The target is a bacterial aldolase.

Target sequence: MFDERSPAGRCESTKAARMTDPVRDLALAYRILGSFKIGVGVLAHLTMRGAGGSTFWTYQLGQSVEEVRTADLVEVDFDLKPVGGQGRVNPSLSIHGKIYSARPDVQAIIHHHGANGVALGAIGASVIPFDQHAARWHEEIALAEVYESPLLHGQSASIADALGSMKALLLKHHGVLITGTCLADAIVSTIELDNVCGAQLKAMAAGEVQAMPTEELADVKQVMGSTIYYEAAWAYYLRRLNRLGLDRGVDDATPAGFDAVDVDLARDYSASVREQ

Starting binder: GDEEDEMKEQIELDQFFLVLMEMVKMGIPFSAFDDFDLSPLDDEDLDPEKFMDDLNDWMMENFPGFVPP

This is the structural model for those sequences.
């Protein structure tokens, strides 16, 4: 039975109507990540579960997160097959499909290679609840061993299995994966975790990191894990994006003949595999 | 300009967080916001100080013992 007191239960609006277009919000979410420099190159992957629950939305293969338009977004099933049309998506998104299949509570997933999370994972550390933002992550992060090591031993550890029921996963020597119960949760959590990782690394370089008292952790997690907090922070990020002019063009039509990127290895590899 | 506006919005989010923390400590559910208009948070021209003043006033009027953090 779902506990209605759970702060992580859902990201559905329970207040006066906030008019949203979820796919446009996804385009804006890419722009927000770009504005914080999360998603170095083409190695950041943000997806959002589709309304029917058995698909997800994402950007096209090789597209710049800073220039995504609503019209550019594609919907695929969990086997990366386009829904009703054409679209090229990164094959590594099969991991998102596996997580969505295993975790009905997950409505958005972000994988990125931000330096702070990579660095924290590289030293095998987890988040210490040294302040209110860090406390949100207490016991919420899994750490996977070198994910290529299971392949070398003839075994494959699923990233979905390593994540389990956790909110985030530090992929040692690779990157970070974050889940959200809604798009706002995923984006806010990603940006805040990156900041927390960076702050903790600085604290560790200066001395011994001191954790908050245990009795304060539950209250902080309840607030920082709440839909109301995520929506307020999301609204702040949207106002920031608008002030910076970085939402410009998000509603533009896709230009005729647009090809998001000519990534010879990814494109040629995908086509070659399919033709065999 | 933009630096002052960004600072005001950061203060607003920090202050909003502190109100949420006080609500949890007092046992006030977040569904209380069904009765307080949060739509100004979506306004590009948000006045953060006025929003927080309005919120704190509403909290004091509706929840005995609430003290703005």
């Amino acid at each position: 039975m779902f506990d209605e007191r759970s702060p992580a239960g859902r990201c559905e609006s329970t207040k006066a109507a906030r008019m949203t277009d979820p796919v446009r919000d996804l385009a804006l979410a890419y722009r927000i990540l770009g504005s914080f420099k999360i998603g170095v190159g083409v190695l950041a992957h943000l997806t959002m579960r589709g309304a029917g629950g058995s698909t997800f939305w994402t950007y096209q293969l090789g597209q710049s997160v800073e220039e995504v338009r609503t019209a550019d977004l594609v919907e695929v099933d969990f086997d990366l097959k386009p829904v009703g049309g054409q679209g090229r998506v990164n094959p590594s998104l099969s991991i998102h499909g596996k997580i969505y299949s295993a975790r009905p509570d997950v409505q958005a997933i972000i994988h990125h290679h931000g330096a702070n999370g990579v660095a924290l994972g590289a030293i095998g550390a987890s988040v210490i609840p040294f302040d209110q933002h860090a406390a949100r992550w207490h016991e919420e992060i899994a750490l996977a061993e070198v994910y290529e090591s299971p392949l070398l031993h003839g075994q494959s550890a699923s990233i979905a299995d390593a994540l389990g029921s956790m909110k985030a996963l530090l992929l040692k020597h690779h990157g970070v994966l974050i889940t959200g119960t809604c798009l706002a949760d995923a984006i806010v959590s990603t940006i805040e975790l990156d900041n927390v990782c960076g702050a903790q690394l600085k604290a560790m370089a200066a001395g011994e990191v001191q954790a908050m008292p245990t009795e304060e952790l539950a209250d902080v997690k309840q607030v920082m894990g709440s839909t109301i907090y995520y929506e307020a922070a999301w609204a702040y990020y949207l106002r920031r994006l608008n002030r910076l002019g970085l939402d410009r063009g998000v509603d533009d039509a896709t230009p005729a003949g647009f090809d998001a990127v000519d990534v010879d290895l990814a494109r040629d590899y995908s086509a070659s595999v399919r033709e065999q | 300009g933009d630096e002052e506006d960004e600072m005001k919005e950061q203060i607003e989010l920090d202050q909003f967080f502190l109100v949420l923390m006080e609500m949890v400590k007092m046992g006030i559910p977040f569904s209380a916001f069904d009765d307080f208009d949060l739509s100004p948070l979506d306004d590009e021209d948000l006045d953060p100080e006025k929003f927080m003043d309005d919120l704190n006033d509403w909290m004091m009027e509706n929840f005995p013992g609430f003290v703005p953090p």

All structures here are predicted, and every change in binding comes from a computational assessment of those interfaces rather than from measurement.

## Variant 1: E9→L

For E9→L, the predicted change in binding was essentially nil. In the binder's first helix, E9 had rested against target Y236 and R239 and formed salt bridges with R239 and R243. Leucine gave up both bridges but lay against Y236 and R243, so nonpolar contact may have offset the lost charge pairing. Binder E44 also came close to the like-charged target D247. The starting sequence remained the working design.

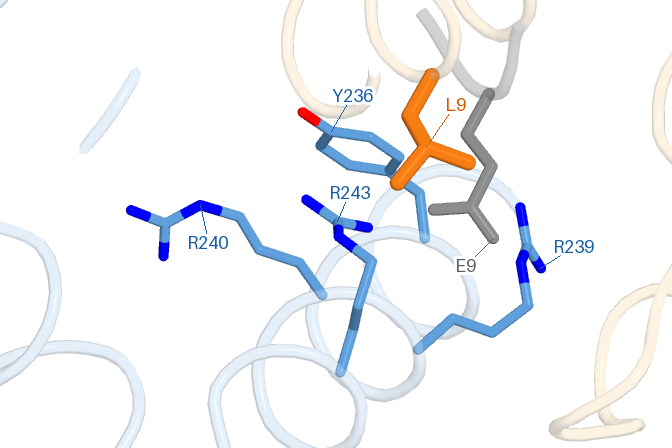
E9→L, with the old side chain in gray, the new one in orange, and target Y236, R239, R240 and R243 in blue. Only one of the repeated predictions is pictured each time, with dashes for its possible hydrogen bonds; the text goes by what most predictions agree on, which may be fewer bonds.

## Variant 2: M21→Q/D34→G

Judged against the working design, M21→Q/D34→G weakened predicted binding. Binder M21, in helix 1, had nestled against target D219, V220 and V223, whereas glutamine only grazed Q132 and the two valines. In helix 2, glycine lost the faint contact that D34 had made with target T14 and K15. A polar amide probably suits the valines poorly, and glycine can destabilize a helix, so either could be responsible. Neither was kept.

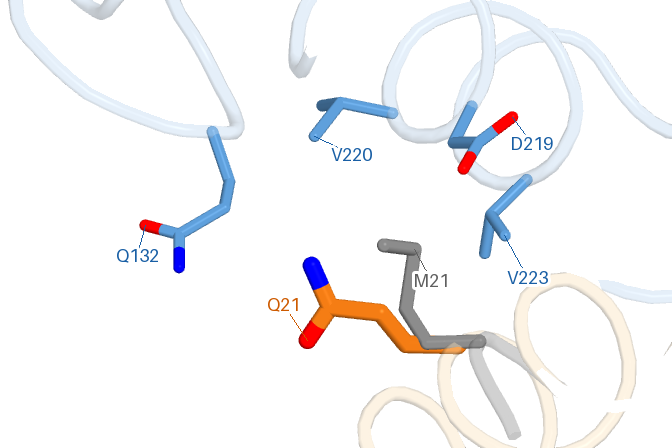
M21→Q beside target Q132, D219, V220 and V223.

## Variant 3: E44→N

With E44→N in place, the binder was expected to bind better. This binder loop residue touched target N242 and hydrogen-bonded to it both before and after, so the contacts do not explain the gain. One possibility is that the neutral amide kept the bond while easing repulsion from target D247, which E44 had approached in variant 1. N44 entered the working design.

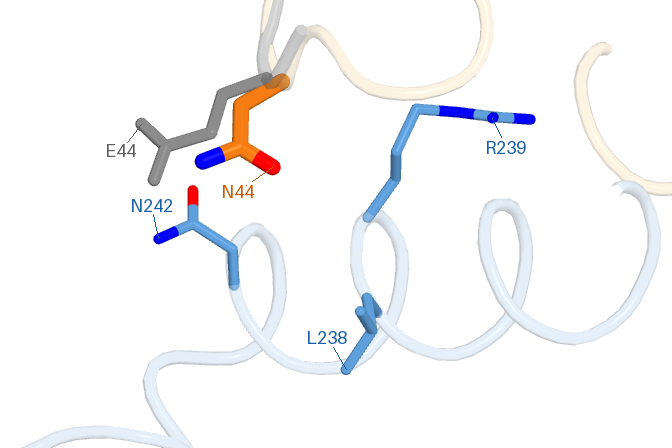
E44→N with target L238, R239 and N242.

## Variant 4: F17→W/L20→F

Modelled binding fell sharply after F17→W/L20→F. Binder F17, in helix 1, had contacted target Q132, V223, M224 and Y229, and tryptophan retained only Q132 and M224. One turn along, F20 met the same V223, I228 and Y229 as leucine had. Binder E6 also lost a salt bridge to target R243, and binder F16 came off target I228. Two enlarged neighbors may have overfilled this largely hydrophobic patch. The pair was dropped.

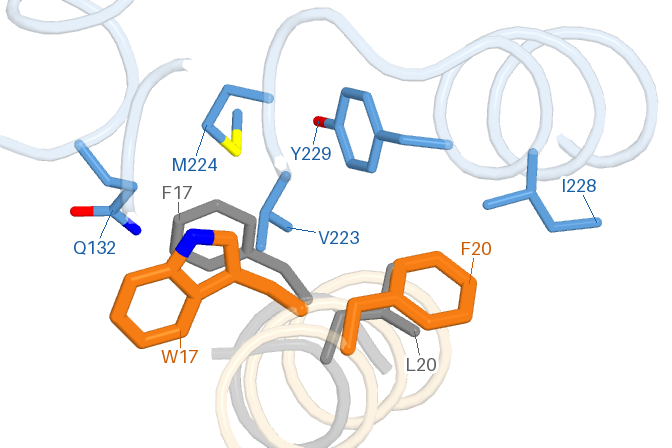
F17→W/L20→F among target Q132, V223, M224, I228 and Y229.

## Variant 5: D2→F/V24→L

The D2→F/V24→L variant was predicted to be better able to bind. Near the start of helix 1, binder D2 had only brushed target R243, while phenylalanine settled against R243 and L244. An aromatic ring can suit both the flat face of an arginine and a leucine side chain. At the helix's other end, L24 kept valine's contacts with target D219 and Q222 but lost V223.

Binder E6 gained packing against target Y236 and R240, as did binder E9 against R243. Meanwhile, binder E12 lost its salt bridge to target R239, and binder L13 and F17 parted from target Y236 and Y229, respectively. Both substitutions were carried forward, with their separate contributions unknown.

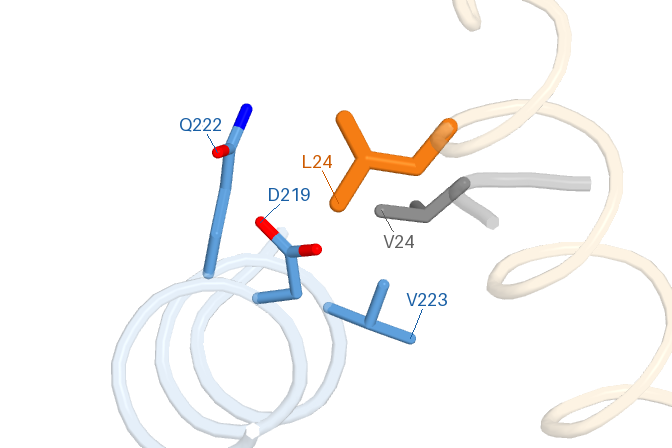
V24→L next to target D219, Q222 and V223.

## Variant 6: D42→E/N44→P

D42→E/N44→P left the computed hold on the target looser than the working design's. Binder D42, in helix 3, had formed a salt bridge with target R18, but the longer glutamate merely skimmed R18 and A235. P44 still touched target N242. The lost bridge or proline's restriction of the loop could explain the decline, which came despite binder E12 and L38 regaining target R239 and I228, respectively. Neither substitution was retained.

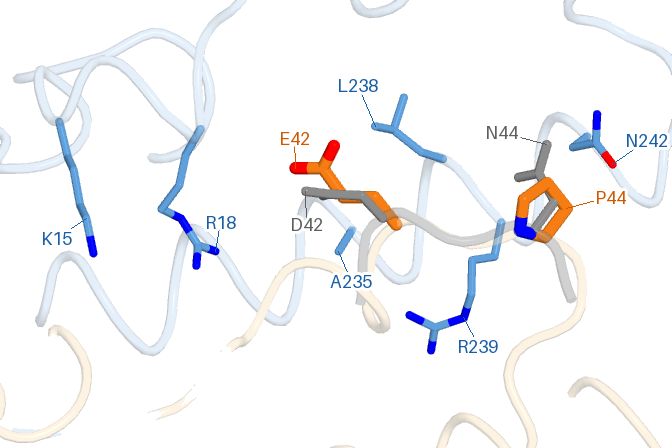
D42→E/N44→P with target K15, R18, A235, L238, R239 and N242.

## Variant 7: E9→W

The predicted effect of E9→W was a large decrease in binding. Tryptophan spread across target Y236, R239, R240 and R243 but could not replace the salt bridges to R239 and R243. Binder F2 lost its packing against target R243, and binder E6 its packing against Y236 and R240, although binder E12 bridged to R239. Since leucine had been tolerated here in the starting design, bulk that disturbed the neighbors seems a likelier cause than lost charge alone. E9 stayed.

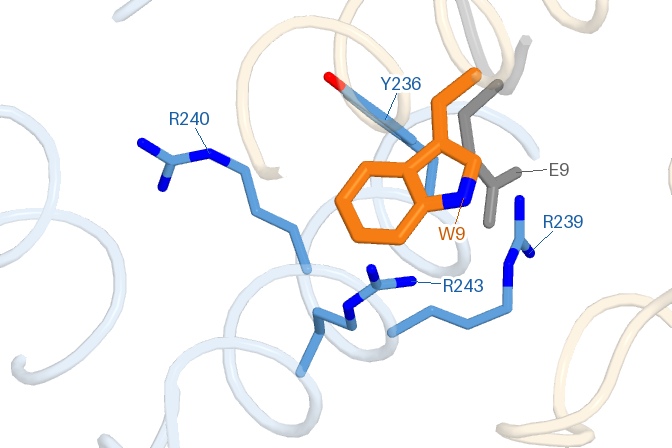
E9→W against target Y236, R239, R240 and R243.

## Variant 8: F2→W/S39→Y

Compared with the working design, F2→W/S39→Y gave far weaker predicted binding. W2 reached target R243 and L244 just as F2 had, and binder position 39, in helix 3, had no consistent target contact as either serine or tyrosine. However, the binder shifted on the target, and its E6 lost the hydrogen bond and packing with target Y236 along with the salt bridge to R243. That rearrangement plausibly did the damage, though it cannot be assigned to either substitution. Both were discarded.

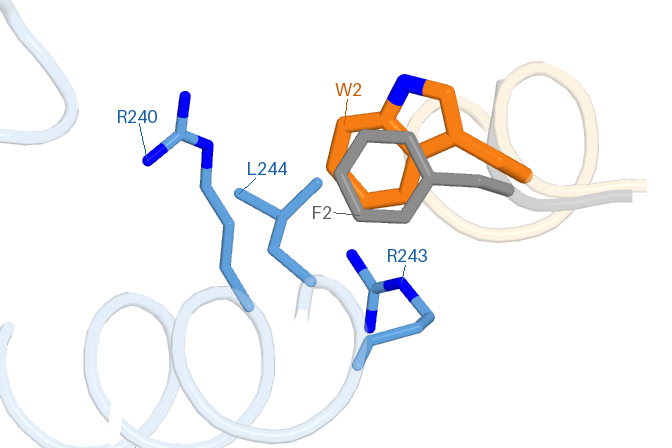
F2→W near target R240, R243 and L244, with the old binder superimposed on the new pose.

## Variant 9: E6→D/N44→Y

Carrying E6→D/N44→Y, the binder was expected to bind about as well as before. In helix 1, aspartate preserved E6's hydrogen bond and packing with target Y236 and its salt bridges to R240 and R243, giving up only the packing against R240. Y44 added target R239 to its N242 contact, while binder Q10 lost a hydrogen bond to Y236. The shorter acid apparently did most of the same job, although opposing effects may have cancelled. The working design was unchanged.

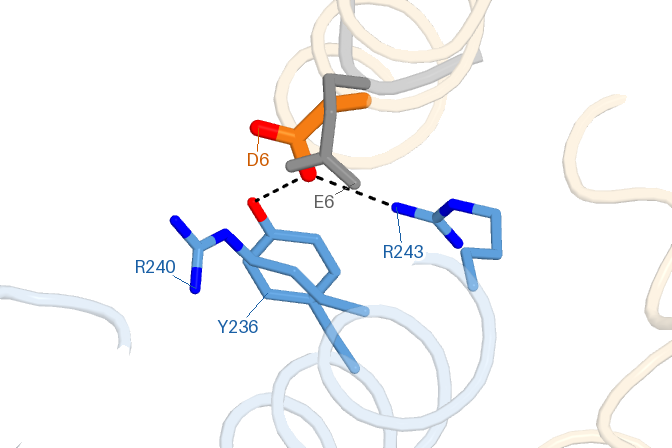
E6→D with target Y236, R240 and R243.

## Variant 10: E6→Y/N44→S

After E6→Y/N44→S, modelled binding dropped far below that of the working design. Tyrosine lay against target R240 alone, without either salt bridge or the hydrogen bond to Y236, and binder E9 stopped packing against target R243. S44 exchanged the contact with target N242 for a backbone hydrogen bond to R243. Removing an acid from between two arginines is a reasonable suspect, but the serine may have contributed too. Neither went forward.

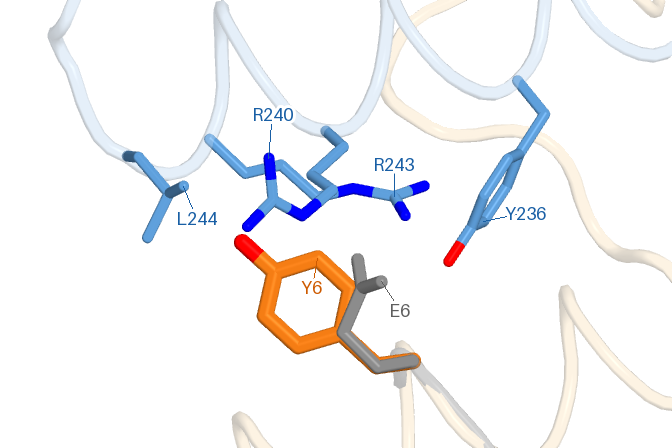
E6→Y beside target Y236, R240, R243 and L244.

## Variant 11: L41→F/N44→T

The L41→F/N44→T variant was computed to be less able to bind. Binder L41, in helix 3, had sat on target A232 and made a backbone hydrogen bond to R239. Phenylalanine kept both and also reached A235, while T44 still touched target N242. These contacts offer no clear reason for the decline, and the working design kept L41 and N44.

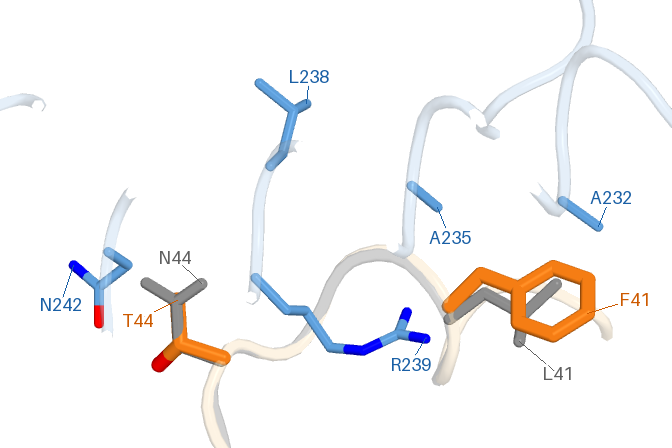
L41→F/N44→T with target A232, A235, L238, R239 and N242.

## Variant 12: Q10→R/L41→M

Q10→R/L41→M loosened the predicted grip on the target. Binder Q10, in helix 1, had hydrogen-bonded to target Y236, whereas arginine simply leaned on it. M41 reproduced leucine's interactions with target A232 and R239. Binder L13 and L38 picked up target Y236 and I228, respectively, and binder F17 lost target V220. A positive charge may be unwelcome near this arginine-rich target helix, but its effect was not separated from the methionine's. The pair was set aside.

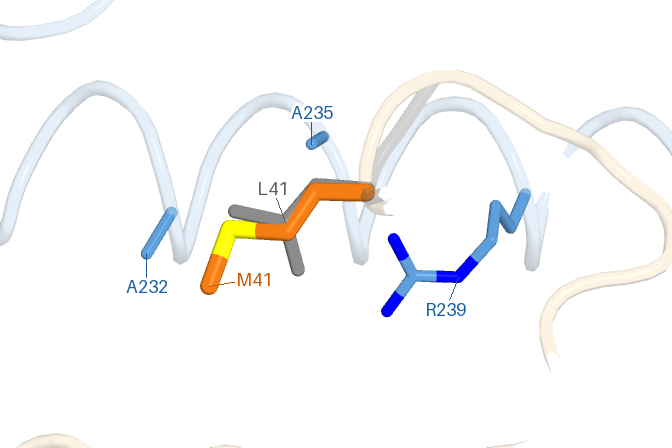
L41→M next to target A232, A235 and R239.

## Variant 13: F2→Y/F17→W

For F2→Y/F17→W, the computed change in binding was a decrease. Y2 retained the contacts with target R243 and L244. W17 kept target Q132, V223 and M224 but traded V220 for Y229. Binder E9 and E12 gained interactions with target R239, while binder E6 and E9 lost packing against R240 and R243, respectively. This and variant 4 suggest that phenylalanine fits position 17 better, though neither tested tryptophan alone. F2 and F17 stayed.

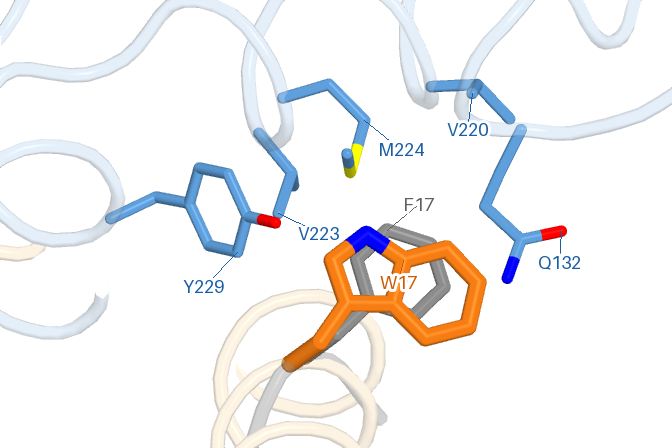
F17→W among target Q132, V220, V223, M224 and Y229.

## Variant 14: E6→A

Set against the working design, E6→A diminished predicted binding. Alanine made only glancing contact with target R243, losing the salt bridges to R240 and R243, the hydrogen bond to Y236 and the associated packing. Binder E9 and F17 also lost packing against target R243 and V220, respectively. As a single substitution, this gave more direct evidence that the acid's polar network matters, and E6 was retained.

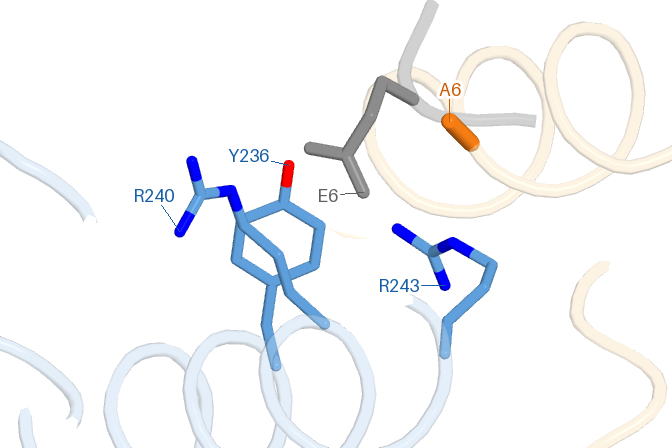
E6→A with target Y236, R240 and R243.

## Variant 15: L20→I

With L20→I, the binder was expected to bind less well. Isoleucine touched the same target residues as leucine: V223, I228 and Y229. However, binder F30 in helix 2 came away from target I228, while binder L38 gained target K15. Branching closer to the backbone may have upset the shared packing around I228, even with size and hydrophobicity conserved. L20 was kept.

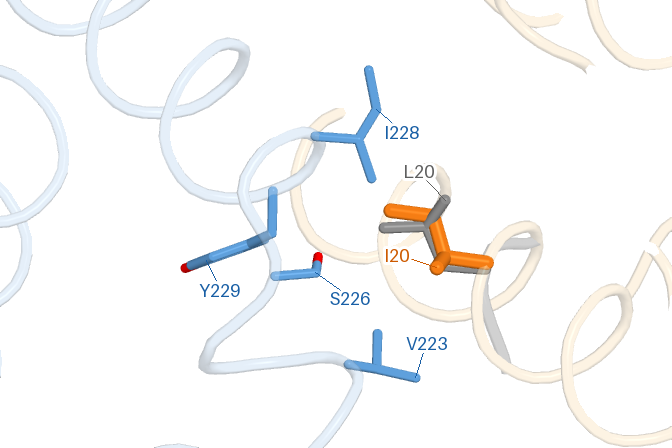
L20→I beside target V223, S226, I228 and Y229.

## Variant 16: E12→M/L24→V

Modelled binding rose after E12→M/L24→V. Binder E12, in helix 1, had no stable target contact in the working design, and methionine only just reached target R239. Position 24 returned to its original valine, still touching target D219 and Q222. Binder L13 gained target Y236 while losing Y229 and A233. These small shifts do not readily explain the improvement or show which substitution supplied it. Both joined the working design.

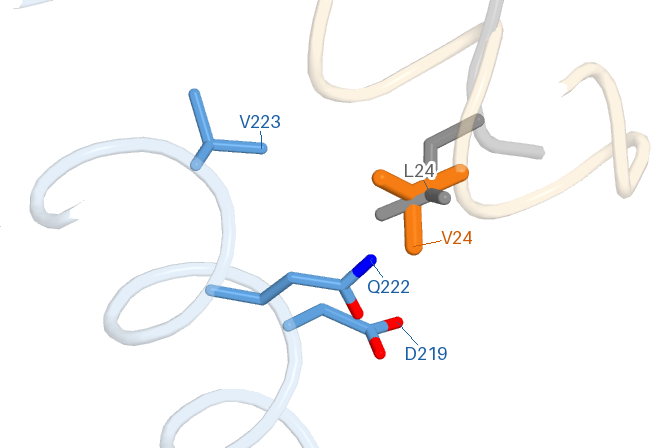
L24→V with target D219, Q222 and V223.

## What the predictions favor

The best design overall was variant 16, which differed from the start by D2→F/E12→M/E44→N and was predicted to bind far better, with a confidently modelled interface.

Final binder: GFEEDEMKEQIMLDQFFLVLMEMVKMGIPFSAFDDFDLSPLDDNDLDPEKFMDDLNDWMMENFPGFVPP

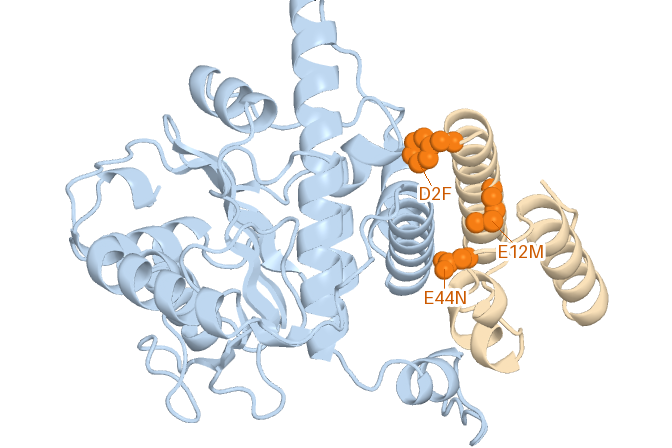
The whole final complex, with the target in pale blue, the binder in pale orange and side chains that differ from the start as orange spheres.

The predictions favor a hydrophobic binder face over the target stretch from V220 to Y236. L13, F16, F17, L20 and M21 supplied it from helix 1, joined by F30 and F33 from helix 2. Fit appears to matter here: isoleucine at 20 reduced predicted binding on its own, and paired substitutions containing W17, F20 or Q21 also lost ground. Both valine and leucine at 24 appeared in improved designs.

Around target Y236, R239, R240 and R243, the predictions favor an acid at binder position 6, accompanied by a hydrogen-bonding Q10 and by F2 lying against target R240, R243 and L244. Position 9 accepted glutamate or leucine, and the best design needed no acid at 12. Farther along the binder, the preferred arrangement had L41 on target A232, D42 paired with target R18, and a neutral N44 hydrogen-bonded to target N242.

The main things to avoid are removing the acid at 6 and putting tryptophan at 9. Larger rings at 2, 17, 20 and 41 also deserve caution, although each was tried only alongside another substitution.